Substitutions in a nanobody against a tetratricopeptide repeat protein

The target was a tetratricopeptide repeat protein from Desulfovibrionaceae, or possibly a single domain of it. Such repeats are built from pairs of packed helices. The binder was a nanobody, whose three variable loops (CDR1, CDR2 and CDR3) usually make most of the contact. Structures and binding outcomes alike were computed, not measured: each variant was judged from its modelled complex with the target. Whether any of these designs really binds is unknown. Each variant was compared with the best design so far, the parent, and replaced it only if it ranked higher; otherwise its substitutions were dropped.

Target sequence: MPEVQAIVRYNSEACRAEREGRLDQAMLSLAMALRLAREIDRPLLEAHSKKHMGRIYARAGRPEEAELCFRMALRLRPSGFAGL
Starting nanobody sequence: EVQLVESGGGLVQAGGSLRLSCAASGFTISSGLSTWYRQAPGKEREWVAAIQGNGTTDYADSVKGRFTISRDNSKNTVYLQMNSLKPEDTAVYYCNVLTARMARPIPDYWGQGTQVTVSS

Structure prediction before any mutation:
């Protein structure tokens, strides 16, 4: 699916931008990955991008935004995952 | 005042071409992520194409090879060149821009849409 391939690319670009210290670009790539994952109803991909957004906020000195991202990512895991 | 305005829609014969424009005012699109979506009557909104601040482009399979997204930073405008149009491309086309900021929520701007109608 091309949307899944795009999500993977956006996540990879976010990692590259983060390594280069460009946190606003990393956040932009993750926002698009998150939107696409939500649109194609892929909650595990959505959770992955949201968790990464949380790490970006934490690195940027915004721990309250980071915590909200982490909590939202946990809620996106399927119930069959048994809270793991 | 912040605005995002689509234009260039219209009625075109199958096989024809149109160029959509999405002009932004009140904010800069050069570092943002610009996306075209479309919505046909009775259907869910569909992602079509995207262009990132670094120029990287992505396309839905249904339009790849026929549509080209581009950006002119000097005009603060995103374009969608649509070639080899088919009746199934008939929809309202929407422009969306995510700006590169560390805001929560990340600023998310939408236009009002432009109608594209492709006759057989």
């Amino acid at each position: 699916m091309p949307e899944v391939q795009a999500i993977v690319r956006y996540n990879s670009e976010a990692c590259r931008a983060e390594r280069e210290g460009r946190l606003d670009q990393a956040m932009l790539s993750l926002a698009m990955a998150l939107r696409l994952a939500r649109e194609i109803d892929r909650p595990l991909l959505e959770a992955h991008s949201k968790k990464h957004m949380g790490r970006i906020y934490a690195r940027a000195g915004r721990p309250e935004e980071a915590e909200l991202c982490f909590r939202m990512a946990l809620r996106l895991r399927p119930s069959g995952f048994a809270g793991l | 005042e912040v605005q995002l305005v689509e234009s260039g829609g219209g009625l075109v014969q199958a096989g024809g071409s149109l160029r959509l424009s999405c002009a932004a005012s009140g904010f800069t699109i050069s570092s943002g992520l610009s996306t075209w979506y479309r919505q046909a009557p009775g259907k869910e909104r569909e992602w079509v194409a995207a262009i990132q601040g670094n120029g990287t482009t992505d396309y839905a399979d249904s339009v790849k090879g026929r549509f080209t997204i581009s950006r002119d930073n000097s005009k603060n405008t995103v374009y969608l060149q649509m070639n080899s149009l088919k009746p199934e491309d008939t929809a309202v086309y929407y422009c969306n821009v995510l700006t590169a900021r560390m805001a929560r929520p990340i600023p998310d701007y939408w236009g009002q849409g432009t109608q594209v109608t492709v006759s057989s």

In the starting model, the nanobody lay across the target's helices. Leu33 in CDR1 packed against target Tyr10, Leu28 and Met32, while CDR3 residue Leu98 covered Leu28, Ala31, Met32 and Arg35. Further along CDR3, Met102 sat among Leu23, Asp24, Met27, Ile56 and Tyr57. Polar contacts surrounded this nonpolar center: binder Asp58 in CDR2 formed a salt bridge with target Arg9, and binder Asp108 in CDR3 formed one with target Arg35, which also hydrogen-bonded to binder Asn96. Framework residues Tyr37, Trp47 and Asp61 added contacts at the edge.

Asp58 to Thr, Arg104 to Leu and Ile106 to Val on the binder: predicted binding was far up on the parent, and all three substitutions were carried forward. Asp58 gave up its salt bridge with target Arg9, but Thr58 kept a hydrogen bond to Tyr10 and packed against Ala6, Arg9 and Tyr10. In CDR3, Arg104 had rested on target Glu65, whereas Leu104 reached Tyr57, Glu65, Leu68 and Cys69, and its backbone hydrogen-bonded to Tyr57. Residue 106 moved its contact from Met27 to Ala31. The broader nonpolar contact at Leu104 may have helped, though the three effects were not separated.

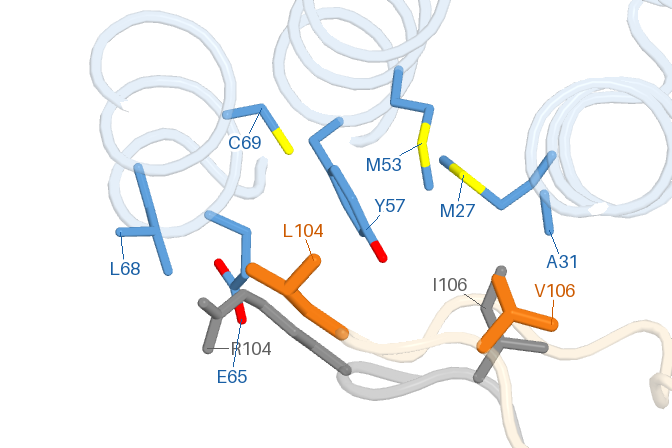
Close-up of Arg104 to Leu and Ile106 to Val, with the old side chains gray, the new ones orange and target residues, including Tyr57, Leu68 and Cys69, blue. Each close-up shows one of several predicted models, with close polar atoms joined by dashes; a bond that most other predictions lack is treated as absent in the text.

With Thr56 to Ser, Met102 to Arg and Ala103 to Gly in place, the binder was predicted to hold the target far more loosely. In the parent, Met102 filled a largely nonpolar site between target Leu23, Met27, Ile56 and Tyr57, and its backbone bonded to Arg62. Ala103 made a backbone hydrogen bond to Tyr57, and Thr56 in CDR2 only grazed Arg9 and Glu13. The variant's complex was too uncertain for its new contacts to be read. A charged Arg102 probably suited that nonpolar site poorly.

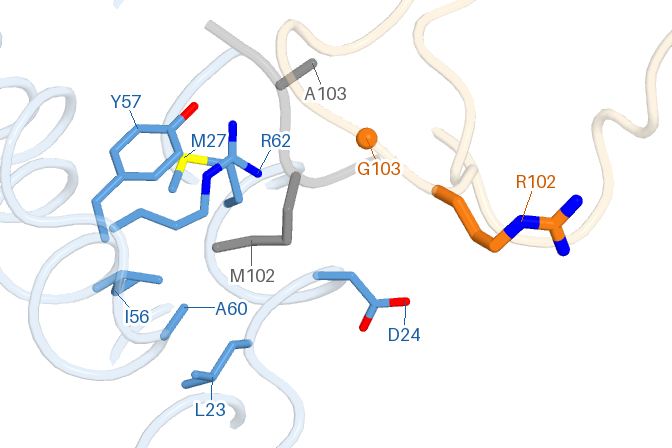
Close-up of Met102 to Arg and Ala103 to Gly, with the variant laid onto the earlier pose, near target Leu23, Met27, Tyr57 and Arg62.

The predicted grip of the Gly32 to Val, Leu33 to Trp and Met102 to Ile variant was far looser than the parent's. The first two substitutions were in CDR1, where Gly32 lay close to target Leu28 and Leu33 packed on Tyr10, Leu28 and Met32. Met102 again gave up its place beside Leu23, Met27 and Tyr57. No reliable arrangement emerged for the variant. Trp33 is much bulkier than leucine and may not have fitted, but the loss cannot be assigned to one residue.

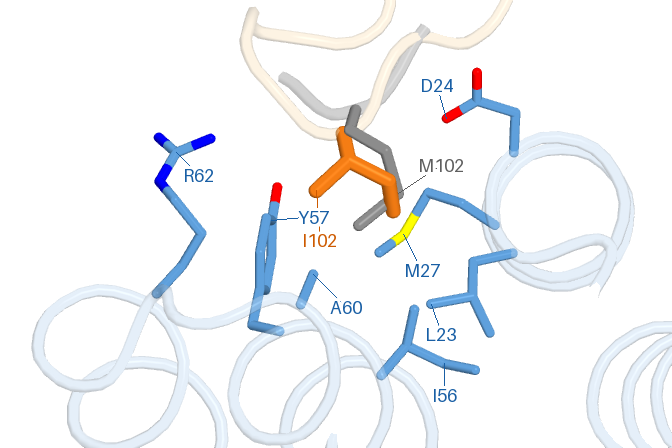
Close-up of Met102 to Ile near target Leu23, Met27, Ile56 and Tyr57.

Benchmarked against the parent, the Gln52 to Glu, Thr58 to Val and Ala100 to Arg variant ranked far lower for predicted binding. In CDR2, parent Gln52 lay on target Tyr10, and Thr58 both packed against and hydrogen-bonded to that same tyrosine. Ala100 in CDR3 sat lightly by Asp24 and Leu28. The new contacts could not be trusted. Valine is close to threonine in size but has no hydroxyl, so losing the bond to Tyr10 may have contributed.

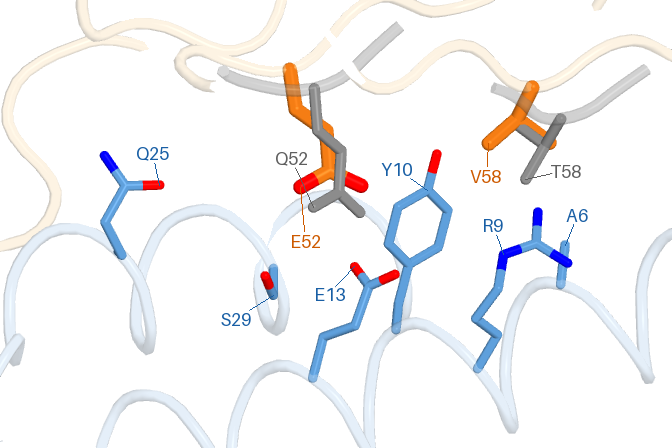
Close-up of Gln52 to Glu and Thr58 to Val near target Ala6, Arg9, Tyr10 and Glu13.

Ser31 to Ala, Leu33 to Lys and Thr99 to Arg on the binder: predicted binding was far down on the parent. Ser31 and Thr99, from CDR1 and CDR3, each made only slight contact with target Leu28, whereas Leu33 packed firmly against Leu28, Met32 and Tyr10. The model did not settle on a dependable complex. The likeliest problem was the positive charge of Lys33 in a mostly nonpolar site.

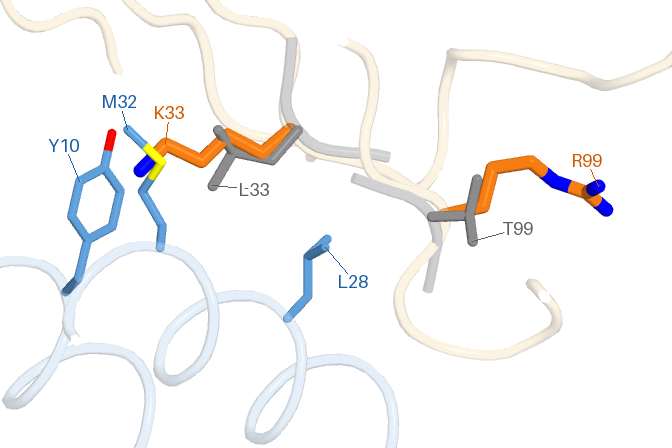
Close-up of Leu33 to Lys and Thr99 to Arg, with the variant laid onto the earlier pose, near target Tyr10, Leu28 and Met32.

With Leu33 to Ile, Thr35 to Tyr and Thr58 to Arg in place, the binder was predicted to bind far more loosely. Leu33 and Thr35 belonged to CDR1, the latter just brushing target Met32. Thr58 in CDR2 contacted Ala6, Arg9 and Tyr10. The variant's own contacts remained unclear. Arg58 would have brought a positive charge close to target Arg9, and repulsion between them is a plausible part of the loss.

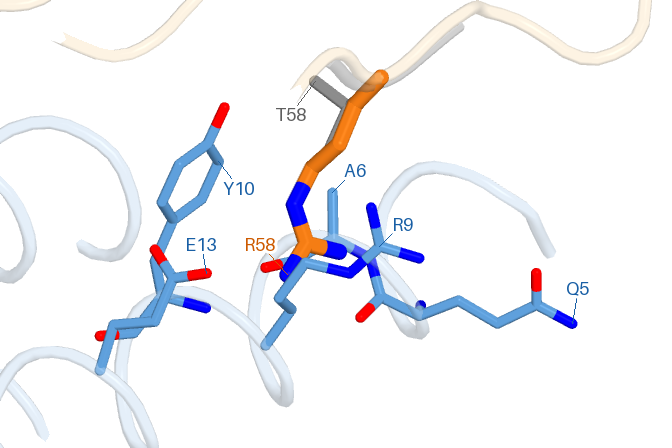
Close-up of Thr58 to Arg, with the variant laid onto the earlier pose, near target Ala6, Arg9, Tyr10 and Glu13.

The predicted grip of the Asn96 to Leu, Leu98 to Ser and Asp108 to Ala variant was far looser than the parent's, and the nanobody settled in a different pose. All three positions were in CDR3 and had met target Arg35: Asn96 by a hydrogen bond, Asp108 by a salt bridge and Leu98 by packing that also covered Ala31 and Met32. In the new pose Leu96 lay against Leu28, while Ser98 and Ala108 had no lasting contact. Alanine cannot replace the charge of Asp108, which may partly explain the loss.

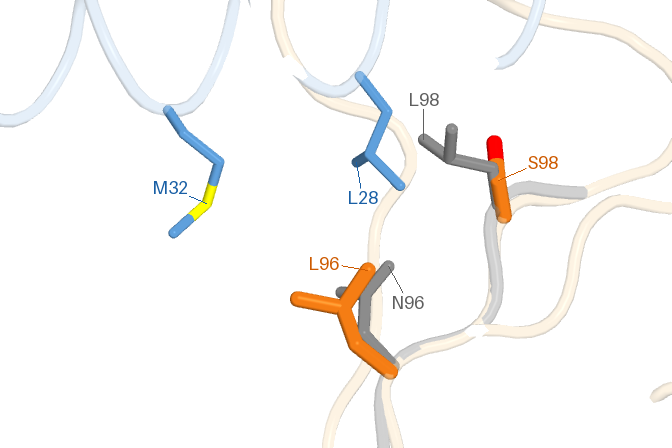
Close-up of Leu98 to Ser and Asn96 to Leu, with the old binder laid onto the new pose, near target Leu28 and Met32.

Benchmarked against the parent, the Gln52 to Leu, Ala100 to Ile and Met102 to Trp variant ranked far lower for predicted binding. Gln52 had rested on target Tyr10, Ala100 had sat near Asp24 and Leu28, and Met102 had been surrounded by Leu23, Asp24, Met27, Ile56 and Tyr57. The replacements were all nonpolar, yet their placement was not reliable. Trp102 may simply have been too large for the methionine's site.

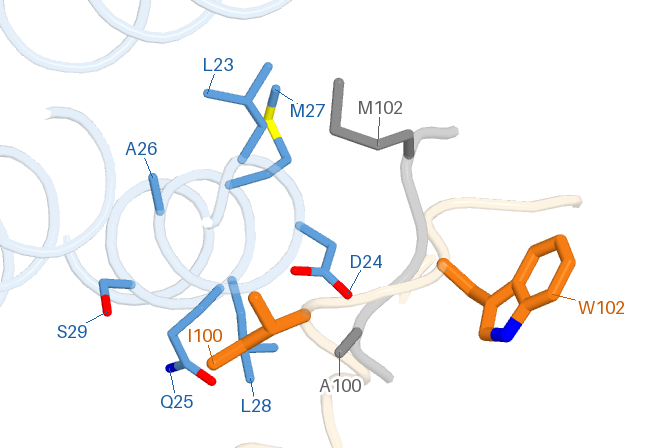
Close-up of Met102 to Trp and Ala100 to Ile, with the variant laid onto the earlier pose, near target Leu23, Asp24, Met27 and Leu28.

Gly32 to Val, Tyr59 to His and Leu98 to Ile on the binder: predicted binding was far down on the parent. Gly32 in CDR1 and Tyr59 in CDR2 had only marginal contact, with target Leu28 and Pro2 respectively. Leu98 in CDR3 was the main contact of the three, lying on Ala31, Met32 and Arg35. Isoleucine is as nonpolar as leucine, and with no dependable new pose the contacts did not explain so large a drop.

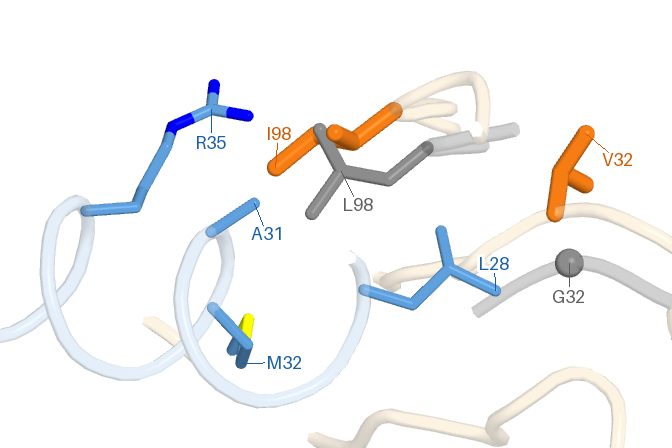
Close-up of Leu98 to Ile and Gly32 to Val near target Leu28, Ala31, Met32 and Arg35.

With Gly32 to Ala, Leu33 to Pro and Leu104 to Ala in place, the binder was predicted to bind far more loosely, again in a shifted pose. Ala32 had no steady contact, and Pro33 touched target Leu28 and Ala31 but no longer Tyr10 or Met32. Ala104 kept the backbone hydrogen bond to Tyr57 but lost the packing of Leu104 on Tyr57, Glu65, Leu68 and Cys69. The smaller alanine side chain probably accounts for that lost packing, if not for the whole result.

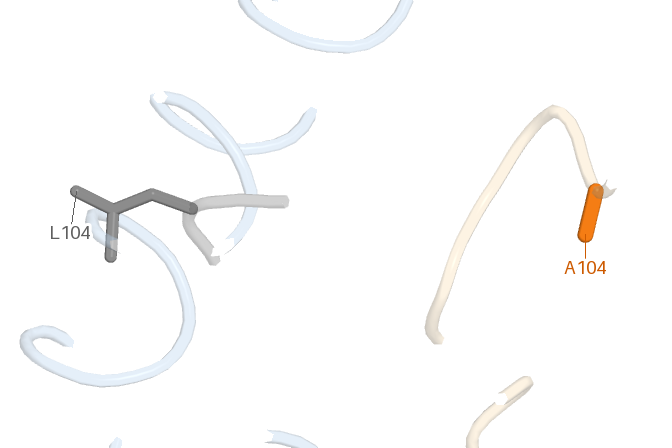
Close-up of Leu104 to Ala, with the old binder laid onto the new pose and no target residue close enough to be drawn.

The predicted grip of the Leu98 to Ser, Thr99 to Leu and Ala103 to Gln variant was plainly looser than the parent's. Ser98 touched only target Met32, having lost Ala31 and Arg35, and Leu99 stayed at the margin of Leu28. Gln103 hydrogen-bonded to Arg62 in place of the backbone bond to Tyr57. Binder Gln52 and Thr56 gained contact with Glu13, and Ala100 with Asp24, but Tyr37 lost Glu39 and Trp47 lost Glu3. Serine's small, polar side chain probably covered the nonpolar surface less well.

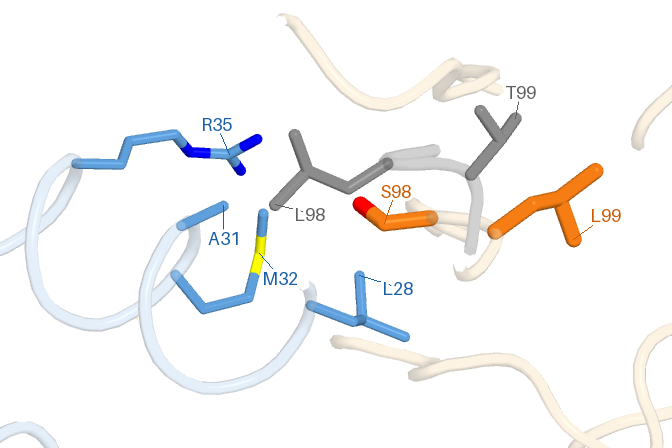
Close-up of Leu98 to Ser and Thr99 to Leu near target Leu28, Ala31, Met32 and Arg35.

Benchmarked against the parent, the Gly32 to Lys, Ala100 to Ile and Leu104 to Arg variant ranked far lower for predicted binding. Gly32 and Ala100 were lightly placed near target Leu28, while Leu104 packed on Tyr57, Glu65, Leu68 and Cys69. The resulting contacts were not resolved. Arg104 restored the starting residue, which had been modelled in a readable pose, so it alone does not readily account for the uncertainty.

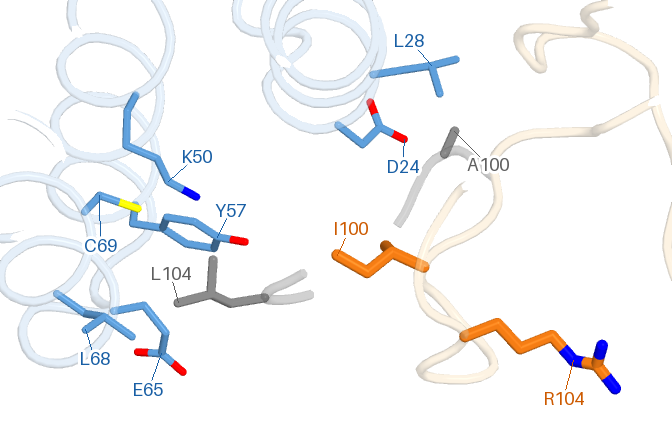
Close-up of Ala100 to Ile and Leu104 to Arg, with the variant laid onto the earlier pose, near target Asp24, Leu28, Tyr57, Glu65 and Leu68.

Leu98 to Ile, Ala100 to Asp and Asp108 to Tyr on the binder: predicted binding was far down on the parent. All three lay in CDR3. Leu98 had covered target Ala31, Met32 and Arg35, Ala100 had neighbored Asp24, and Asp108 had paired with Arg35. The variant's contacts could not be established. Tyr108 lacks the negative charge that had matched Arg35, a plausible contributor to the loss.

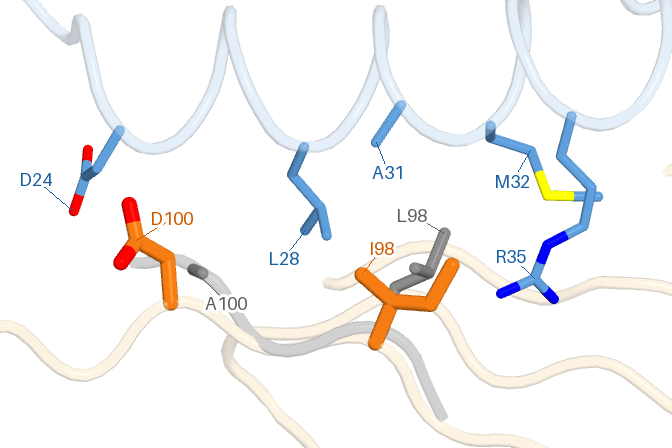
Close-up of Leu98 to Ile and Ala100 to Asp, with the variant laid onto the earlier pose, near target Asp24, Leu28, Met32 and Arg35.

With Ser31 to Leu, Ala103 to Asp and Leu104 to Phe in place, the binder was predicted to bind far more loosely. Ser31 had been peripheral, near target Leu28. Ala103 and Leu104 had each made a backbone hydrogen bond to Tyr57, and the Leu104 side chain had also packed toward Leu68 and Cys69. No trustworthy pose showed what replaced these contacts. Phe104 stayed nonpolar but was larger, and its size may have been a poor match.

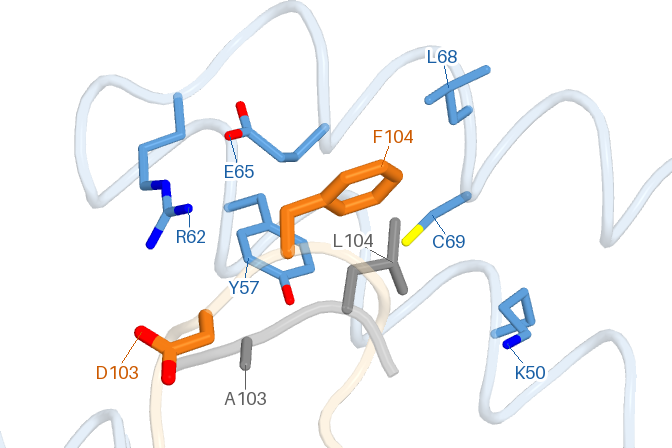
Close-up of Leu104 to Phe and Ala103 to Asp near target Tyr57, Arg62, Glu65, Leu68 and Cys69.

The predicted grip of the Leu33 to Val, Thr35 to Ala and Arg101 to Leu variant was far looser than the parent's. Thr35 in CDR1 and Arg101 in CDR3 had been minor neighbors of target Met32 and Met27. Leu33 was the larger contact, set against Tyr10, Leu28 and Met32. Valine is shorter than leucine and may have filled that site less fully, though the uncertain model could not confirm it.

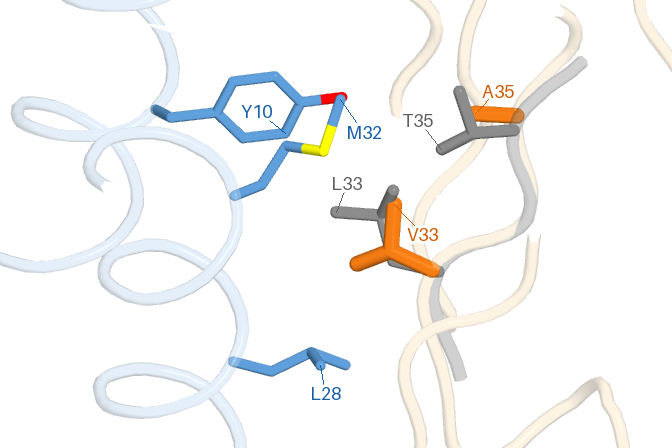
Close-up of Leu33 to Val and Thr35 to Ala near target Tyr10, Leu28 and Met32.

Benchmarked against the parent, the Thr56 to Arg, Thr99 to Met and Val106 to Phe variant ranked far lower for predicted binding. Thr56 in CDR2 had slight contact with target Arg9 and Glu13, Thr99 in CDR3 with Leu28, and Val106 in CDR3 packed on Ala31. The new complex was too poorly defined to compare. Phenylalanine is much bulkier than valine, so crowding at position 106 is one possible cause.

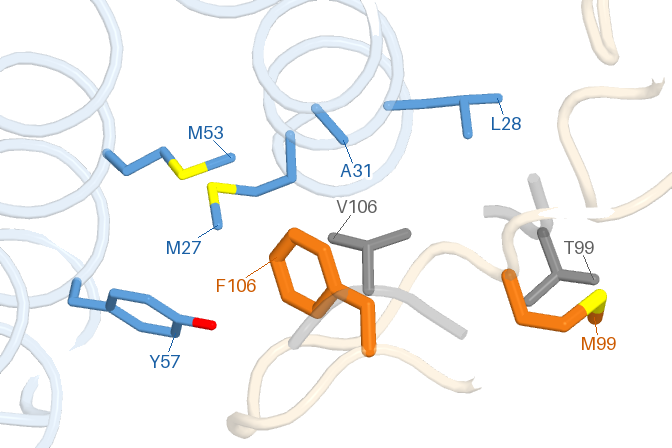
Close-up of Val106 to Phe and Thr99 to Met near target Met27, Leu28, Ala31 and Tyr57.

Leu33 to Ser, Leu98 to Gln and Ala103 to Arg on the binder: predicted binding was far down on the parent. Leu33 and Leu98 together had covered target Tyr10, Leu28, Ala31, Met32 and Arg35, and Ala103 had contributed its backbone bond to Tyr57. The variant yielded no firm contacts. Two polar side chains in place of leucines probably weakened the nonpolar center, although the share due to Arg103 is unknown.

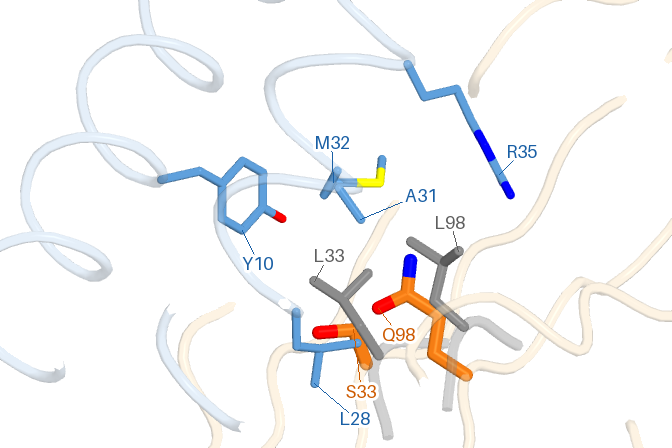
Close-up of Leu98 to Gln and Leu33 to Ser, with the variant laid onto the earlier pose, near target Tyr10, Leu28, Met32 and Arg35.

With Gly32 to Ala, Thr99 to Arg and Ala103 to Glu in place, the binder was predicted to bind more tightly, and the variant became the parent. Ala32 and Arg99 still made only slight contact with target Leu28, and Glu103 kept the backbone hydrogen bond to Tyr57. The gains appeared at unchanged residues: Leu98 added Leu28, Ala100 packed on Asp24, and the backbone of Met102 bonded to Tyr57. The contacts did not show which substitution was responsible.

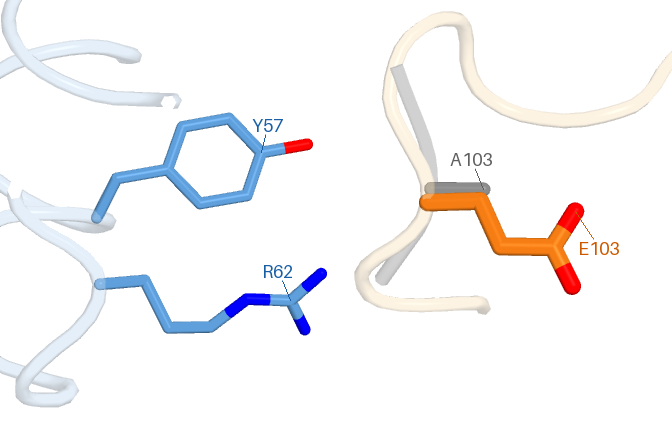
Close-up of Ala103 to Glu near target Tyr57 and Arg62.

This last variant was the best design overall, predicted to bind far better than the starting one, with moderate confidence in its interface. It carried Ala32, Thr58, Arg99, Glu103, Leu104 and Val106.

Final nanobody sequence: EVQLVESGGGLVQAGGSLRLSCAASGFTISSALSTWYRQAPGKEREWVAAIQGNGTTTYADSVKGRFTISRDNSKNTVYLQMNSLKPEDTAVYYCNVLRARMELPVPDYWGQGTQVTVSS

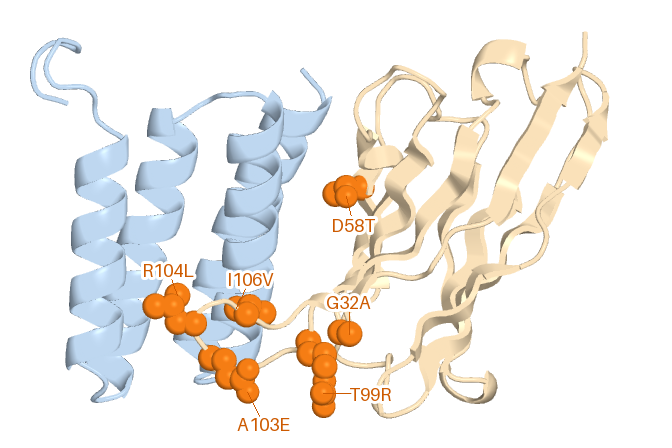
The whole final complex, with the target pale blue, the binder pale orange and the side chains that differ from the start shown as orange spheres.

The predictions favored a binder with a nonpolar center and a few well-placed polar contacts. Leu33 and Leu98 covered target Leu28 and Met32, and every replacement tried at either position, nonpolar or polar, belonged to a losing variant. Met102 served the site around Leu23, Met27 and Tyr57, where arginine, isoleucine and tryptophan all appeared in losing variants. Leu104 suited the surface near Leu68 and Cys69; alanine, phenylalanine and a return to arginine did not come out ahead. At position 106, valine was retained and bulky phenylalanine was not.

Around this center, the predictions favored Thr58 beside Tyr10 rather than valine or arginine, and Asn96 and Asp108 facing Arg35. Ala100 was best left small, since arginine, isoleucine and aspartate there all accompanied losses. Position 103 was less easily explained: glutamate was in a winning variant, but aspartate, glutamine, glycine and arginine were in losing ones, so negative charge alone was not enough. Ala32 and Arg99 occurred in both winning and losing variants, which suggests that their effect depended on their companions. Because substitutions were always made in threes, these preferences are guides to the combinations tested, not proven effects of single residues.